# Side-chain swaps in an antibody Fv against ApaG

The target is the Co2+/Mg2+ efflux protein ApaG from Flavobacteriaceae: MVSKITRGIKIIVKVQYVKQSLHLNNLVNFFNYEISIENQGNDVVQLLRRYWLIKDSFNNDEVVEGDGVIGQKPIVNPNETFQYTSGSYIQGVIGSMQGYFTFVNFSTSQIFHVRIPLFNMSVPYIYN

The starting Fv, numbered sequentially along its heavy (H:) and light (L:) chains: VH: QVQLVQSGAEVKKPGASVKVSCKASGYSLKYYSINWVRQAPGQGLEWMGDINFNNGKTQYDKKFQGRVTMTRDTSISTAYMELSRLRSDDTAVYYCARRRKSEPYDPGDLVWGQGTTVTVSS VL: DIQMTQSPSFLSASVGDRVTITCRASQGIFNFLAWYQQKPEKAPKRLIYAASNLQSGVPSRFSGSGSGTEFTLTISSLQPEDFATYYCQQNFLGAWTFGQGTKLEIK

Predicted structure:
């Protein structure tokens, strides 16, 4: 579990290894991550876009970006938390993710970025 | 508005090759994979493979491995699918569709081309 | 490879009916399943992603459920515009496999 606060918006990340699977002759490792977005500020904000940098020990770095999260652009009121689950595949046994969300503040009309704290993705050993 | 525009209909003889293009109109495909799907007359949808637009890496369904080649030209935001050694059962509508890679829950970035009819007849 | 089997292949129903279409995966795919609607001579339209999430702009009478290997698309009150062919699609690991389709016709 990792967290970071940017301009009153707290991002909490919980990551879990789910399973390894063989797909099209490639061994891949799937991870779920749960994101909590807590508005500790006094203004209403809306998540507009996401940016992810994904590192995989087997592959070159990849960037994923787009509108919203899981098809939503949540509006987060003061003292409200929005939570969602998503996932990522890596071919290696270790990797990481980090990035930022782009928000708008409804009171100031300001667009701002909220950092997503770096979290590691590691395949646990079966007999440890 | 986000669009994928495909090349026009093709009529081919058995043994020939066909190359279908898929162009992003007015935007970059840098962070996308282009998927190719075909549909024979009266039949279901059949995934052929995809190409990562940024690095050119491909994955093909094994049914098409050895006959299909997917490429892209980043300077004109265009992807291509070439199918060789055509047979009459390759007659189908061929679609391209873009999707962000590595994000299985991403709902909002899927866009389909209009389809390209390829007819293979002697 | 992952195979997707839809049931039924054909379905005849009346406006206002509740309709259920099922899809089975040959191995676990978690919730990496989408539902598509296709009308003649048009590209498929995604209705549901991640098994249960409604695509923006899709009417709320459409719903999806399931995880692992068994999935269901439900239309709670059939409308005239819903007569089409429906496909499930797995996208686990980025490769796609479609079910064979379910043609929904007016009774």
């Amino acid at each position: 579990m990792v967290s970071k606060i940017t301009r009153g918006i707290k991002i909490i990340v919980k990551v879990q290894y789910v399973k390894q699977s063989l797909h099209l002759n490639n061994l891949v490792n799937f991870f779920n991550y749960e994101i909590s977005i807590e508005n500790q500020g006094n203004d209403v904000v809306q998540l507009l876009r996401r940016y992810w940098l994904i590192k995989d020990s087997f592959n070159n770095d990849e960037v994923v970006e787009g509108d919203g999260v899981i098809g939503q652009k949540p509006i987060v009121n003061p003292n409200e938390t929005f939570q969602y689950t998503s996932g990522s595949y890596i071919q290696g046994v270790i990797g990481s993710m980090q990035g930022y969300f782009t928000f708008v503040n409804f009171s100031t009309s300001q667009i701002f970025h909220v950092r997503i704290p770096l979290f590691n993705m590691s395949v646990p050993y079966i007999y440890n | 508005q986000v669009q994928l525009v495909q090349s026009g209909a093709e009529v081919k003889k058995p043994g020939a090759s066909v190359k279908v293009s898929c162009k992003a109109s007015g935007y970059s495909l840098k962070y996308y994979s282009i998927n190719w799907v075909r549909q024979a007359p009266g039949q279901g949808l059949e995934w052929m493979g995809d190409i990562n637009f940024n690095n050119g890496k491909t994955q093909y369904d094994k049914k098409f491995q050895g006959r299909v080649t997917m490429t892209r030209d980043t300077s004109i935001s265009t992807a291509y699918m070439e199918l060789s050694r055509l047979r009459s059962d390759d007659t189908a509508v061929y679609y391209c569709a873009r999707r962000r890679k590595s994000e299985p829950y991403d709902p909002g970035d899927l866009v389909w081309g209009q389809g390209t009819t390829v007819t293979v007849s002697s | 490879d992952i195979q997707m089997t839809q049931s039924p292949s054909f379905l005849s129903a009346s406006v206002g009916d509740r309709v259920t279409i099922t899809c089975r995966a040959s191995q676990g795919i978690f919730n990496f399943l989408a539902w598509y609607q296709q009308k003649p001579e048009k590209a498929p339209k995604r209705l549901i992603y991640a098994a249960s999430n409604l695509q923006s702009g899709v009417p709320s009478r459409f719903s999806g459920s399931g995880s692992g290997t068994e999935f269901t698309l439900t239309i709670s009150s059939l409308q005239p515009e819903d007569f089409a062919t429906y496909y499930c699609q797995q996208n686990f690991l980025g490769a796609w496999t479609f079910g064979q389709g379910t043609k929904l016709e007016i009774k």

All structures here are modeled, and every effect on binding is an estimate untested by experiment.

## Trial 1: H:S102R

H:Ser102, in CDR-H3, hydrogen-bonds to target Glu62. How does arginine compare?

Result: The swap is predicted to diminish binding. No reliable pose emerges to explain why, but a nearby opposite charge appears insufficient.

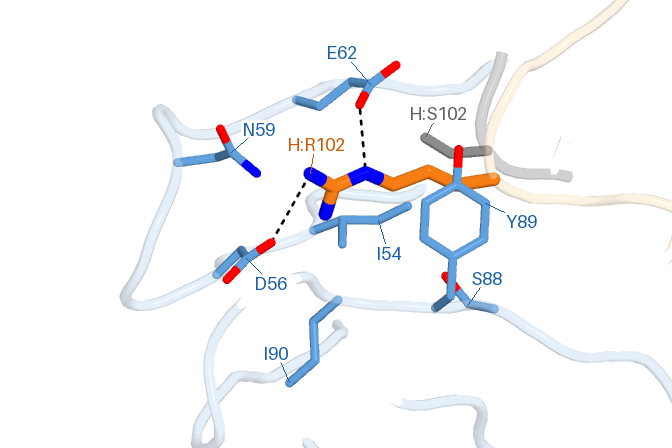
H:S102R near target Glu62 and Tyr89, with the old side chain gray, the new one orange and target residues blue. Here and below, any dashes link polar atoms that lie close in one sampled model; the text follows the consensus of the predictions, so the two can differ.

## Trial 2: L:L93S

L:Leu93, in CDR-L3, rests against target His23, Val28 and Tyr89. What does serine do here?

Result: This variant is expected to be a weaker binder than the start. Its placement is uncertain, but small, polar serine probably cannot replace leucine's hydrophobic packing.

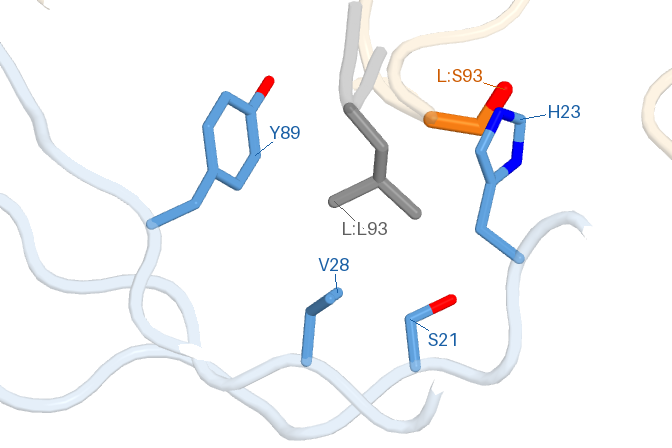
L:L93S laid onto the earlier design's pose, beside target His23, Val28 and Tyr89.

## Trial 3: L:A95Q

L:Ala95, also in CDR-L3, touches target His23 and Leu24. How does the longer glutamine fare?

Result: The calculation disfavors it, and the start remains the incumbent. Crowding is plausible, though no dependable structure shows it.

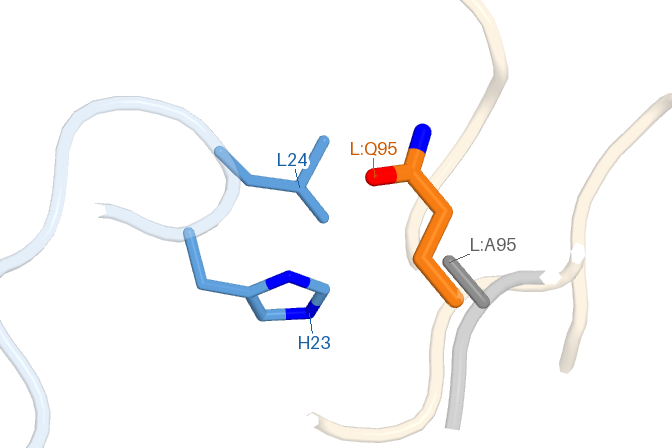
L:A95Q beside target His23 and Leu24.

## Trial 4: H:S102K

What if H:Ser102, the hydrogen-bond partner of target Glu62, becomes lysine?

Result: The variant is predicted to bind far more tightly and becomes the incumbent. Lysine lies against target Ile54, Glu62, Val64 and Tyr89 and hydrogen-bonds to the Tyr89 backbone, while its own backbone bonds to target Ser88. Elsewhere, H:Asn52 gains a bond to target Glu62. Lysine's slender, flexible chain probably combines packing and polar contact in a space less suited to arginine's broad tip.

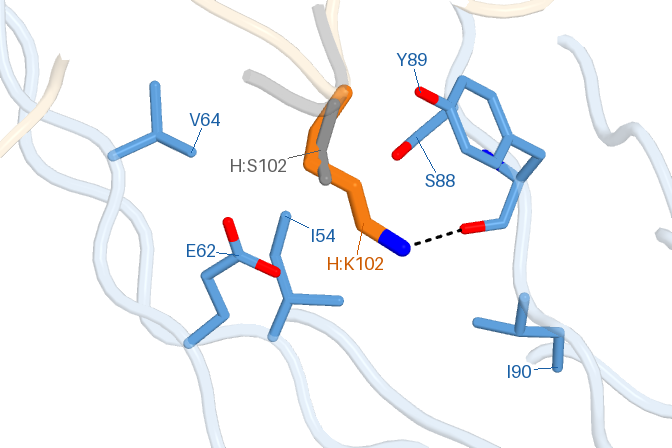
H:S102K among target Ile54, Glu62, Val64, Ser88 and Tyr89.

## Trial 5: H:K102V

H:Lys102 now spans target Ile54, Glu62, Val64 and Tyr89. What happens with hydrophobic valine?

Result: Binding is predicted to diminish sharply. Valine reaches only target Val64, and H:Glu103 loses its hydrogen bond to target Trp52. A short, branched side chain seems unable to span the site.

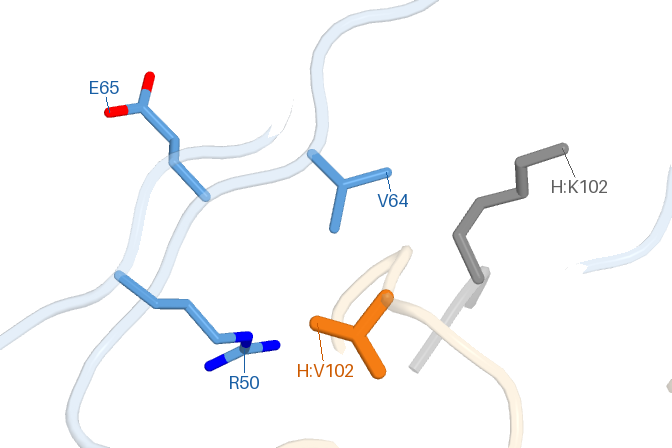
H:K102V near target Arg50, Val64 and Glu65, with the old binder laid onto the new pose.

## Trial 6: L:F30V

L:Phe30, in CDR-L1, leans on target Val18 and Lys19. What follows from trimming it to valine?

Result: The calculation strongly favors the swap, which joins H:S102K in the incumbent. Valine makes no lasting target contact, but the L:Gly28 backbone now hydrogen-bonds to target Lys19, L:Leu93 meets target Ser21, and H:Pro104 meets target Tyr89. Removing the ring may let neighboring residues settle closer.

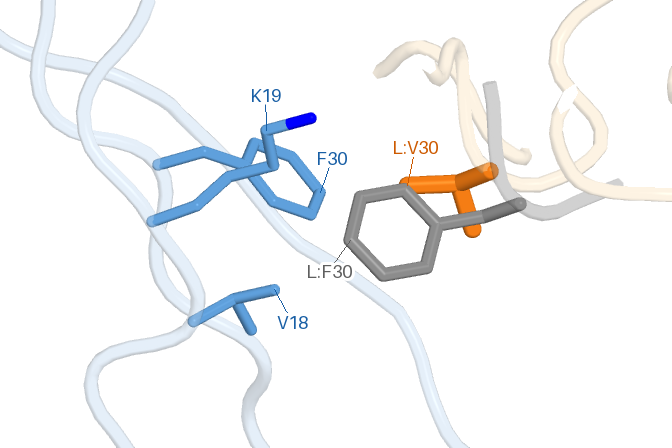
L:F30V near target Val18, Lys19 and Phe30.

## Trial 7: L:A95R

In the incumbent, L:Ala95 contacts target Leu24. How does arginine fare there?

Result: A much weaker binder is expected, and it cannot be positioned with confidence. Together with glutamine, this suggests little room for long polar side chains.

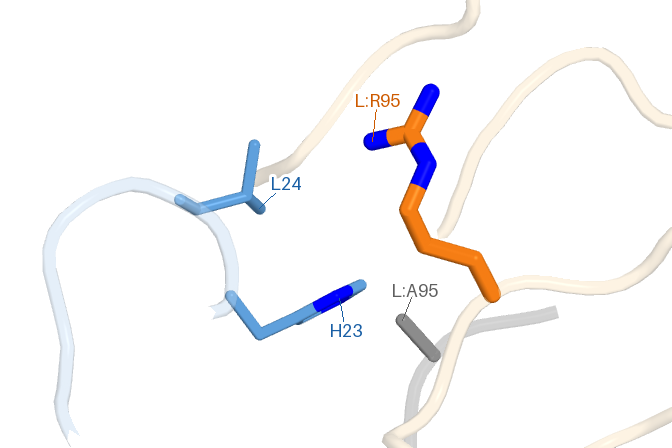
L:A95R beside target His23 and Leu24.

## Trial 8: L:F32L

L:Phe32, in CDR-L1, sits against target Phe30. What does exchanging the binder's ring for leucine do?

Result: The swap is predicted to boost binding and is carried forward. Leucine keeps the contact, and L:Gln27 gains a hydrogen bond to target Ser21. Hydrophobic contact apparently suffices without aromaticity, and the smaller residue may help the loop adjust.

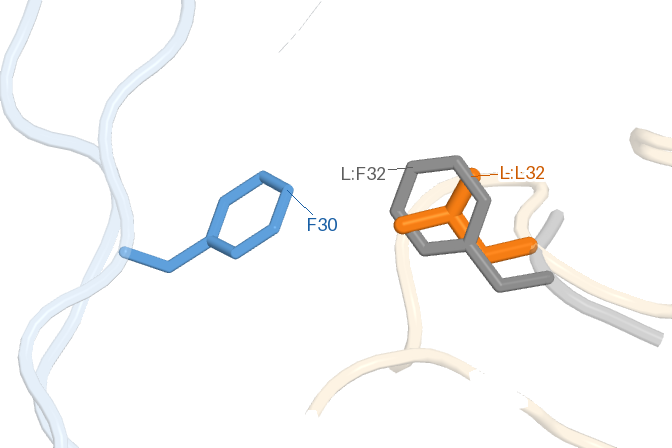
L:F32L beside target Phe30.

## Trial 9: H:K102N

Besides packing, H:Lys102 forms hydrogen bonds with target Ser88 and Tyr89. How does asparagine compare?

Result: It is predicted to bind more weakly than the incumbent. Asparagine keeps those bonds and adds side-chain bonds to target Glu62 and Ser88. However, packing against target Glu62 and Val64 disappears, as does the bond from H:Asn52 to Glu62. The added polar contacts seem not to make up for lysine's reach.

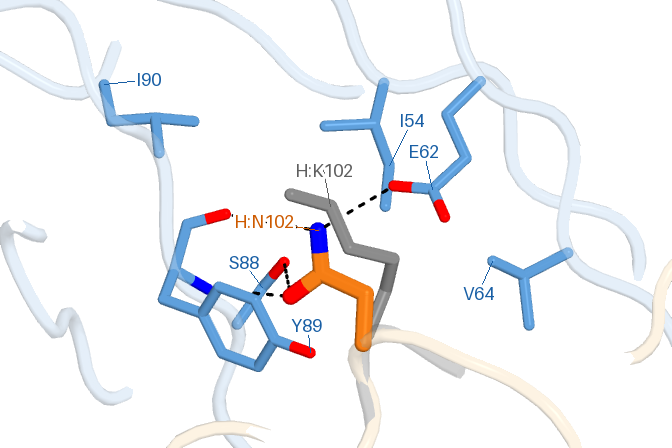
H:K102N among target Glu62, Val64, Ser88 and Tyr89.

## Trial 10: L:Y49L

Framework residue L:Tyr49 only grazes target Ile70 and Gly71. What is the effect of leucine?

Result: The calculation strongly disfavors it. Leucine has no persistent target contact, H:Pro107 leaves target Gly71, and H:Tyr105 loses packing against target Asn32, although H:Asp106 gains contacts. The tyrosine may matter mainly as a support for CDR-H3.

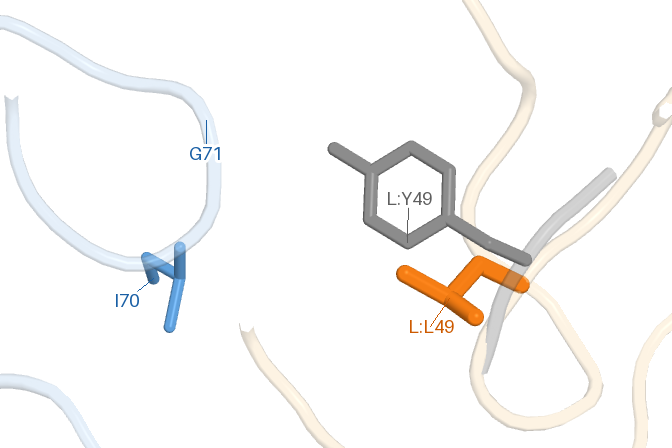
L:Y49L near target Ile70 and Gly71.

## Trial 11: H:K102W

H:Lys102 touches target Ile54, Glu62, Val64 and Tyr89. What happens when tryptophan takes its place?

Result: Much weaker binding is predicted. The ring meets target Phe30 and Tyr89 but lacks lysine's other packing and its hydrogen bonds, and H:Pro104 loses target Tyr89. Rigid bulk probably cannot follow lysine's path.

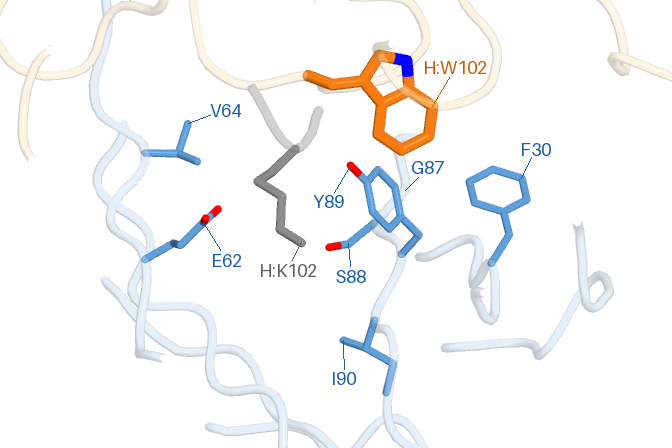
H:K102W near target Phe30, Glu62, Val64 and Tyr89.

## Trial 12: H:R100N

H:Arg100, in CDR-H3, lies against target Glu65 and hydrogen-bonds to its backbone, but sits near the like charge of target Arg49. How does neutral asparagine fare?

Result: The swap is predicted to diminish binding greatly. Asparagine touches only target Val64, while H:Lys102 gains a salt bridge to target Glu62 but loses packing against Val64 and Tyr89. Arginine's hold on Glu65 likely outweighs any repulsion.

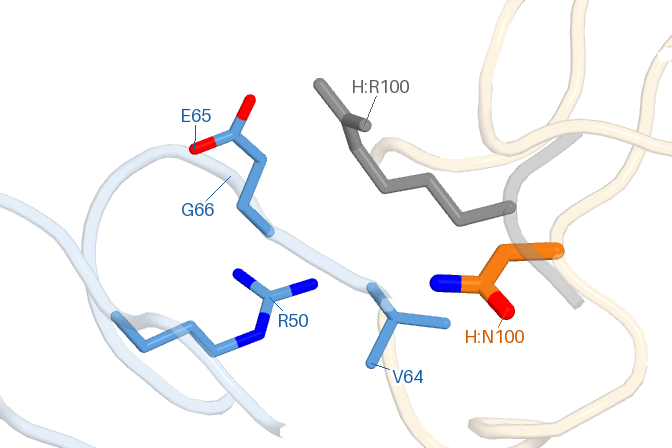
H:R100N near target Val64 and Glu65.

## Trial 13: L:Y49R

L:Tyr49 brushes the target loop at Ile70 and Gly71. What does arginine do in its place?

Result: This variant is expected to be a far weaker binder. Arginine hydrogen-bonds to the target Ile70 backbone, yet H:Pro107 loses its contact with Ile70, and H:Tyr105 again loses packing against target Asn32. Both replacements alter CDR-H3 contacts, consistent with a supporting role for tyrosine.

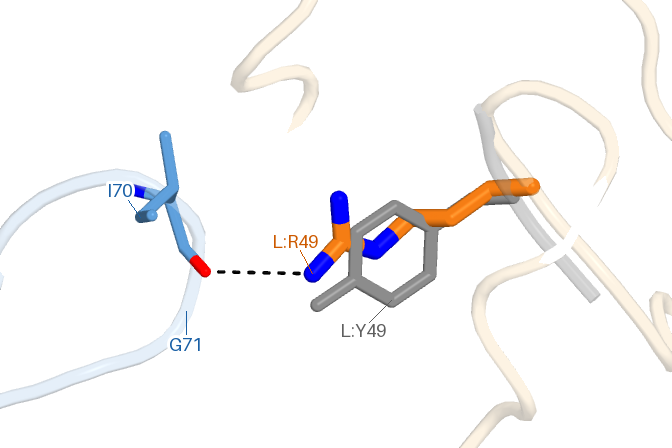
L:Y49R near target Ile70 and Gly71.

## Trial 14: H:P104K

H:Pro104, in CDR-H3, nestles against target Phe30 and Tyr89. How does lysine compare?

Result: Lysine is heavily disfavored by the calculation, so the incumbent stands. No trustworthy pose shows why, but proline may both stiffen the loop and suit these aromatic neighbors.

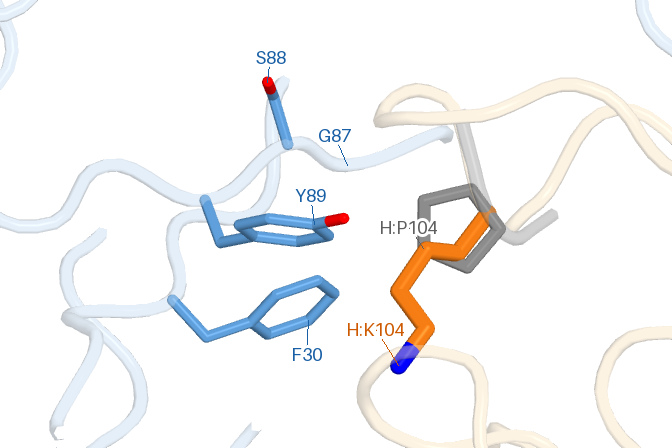
H:P104K near target Phe30 and Tyr89.

## The final design: H:S102K, L:F30V and L:F32L

The best design of the series carries these three swaps and is predicted to bind far more tightly than the start.

Its sequence: VH: QVQLVQSGAEVKKPGASVKVSCKASGYSLKYYSINWVRQAPGQGLEWMGDINFNNGKTQYDKKFQGRVTMTRDTSISTAYMELSRLRSDDTAVYYCARRRKKEPYDPGDLVWGQGTTVTVSS VL: DIQMTQSPSFLSASVGDRVTITCRASQGIVNLLAWYQQKPEKAPKRLIYAASNLQSGVPSRFSGSGSGTEFTLTISSLQPEDFATYYCQQNFLGAWTFGQGTKLEIK

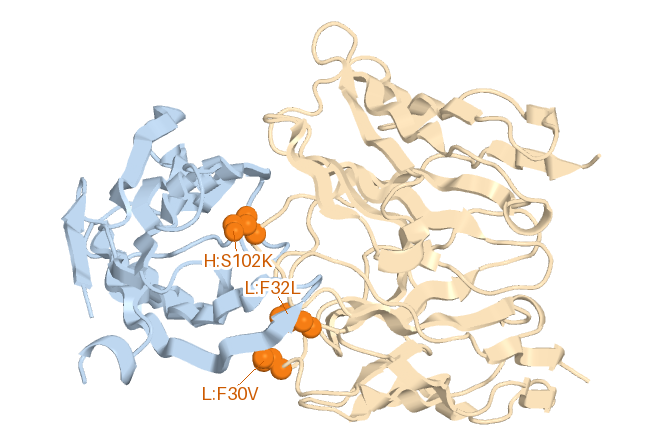
The final complex, with the target pale blue, the binder pale orange and side chains that differ from the start as orange spheres.

## What this target wants

The predictions favor an interface carried largely by CDR-H3. H:102 does best with lysine, long and flexible enough to span target Ile54, Glu62, Val64 and Tyr89. Arginine suits H:100 beside target Glu65, and proline suits H:104 against target Phe30 and Tyr89. H:Glu103 and H:Asp106 form modeled salt bridges with target Arg50, though neither is varied here.

In the light chain, the predictions favor hydrophobic leucine at L:93, small alanine at L:95, and valine at L:30 and leucine at L:32 over phenylalanine. They argue against shorter or bulkier residues at H:102, long polar ones at L:95, and replacing L:Tyr49 merely because it makes so little direct contact.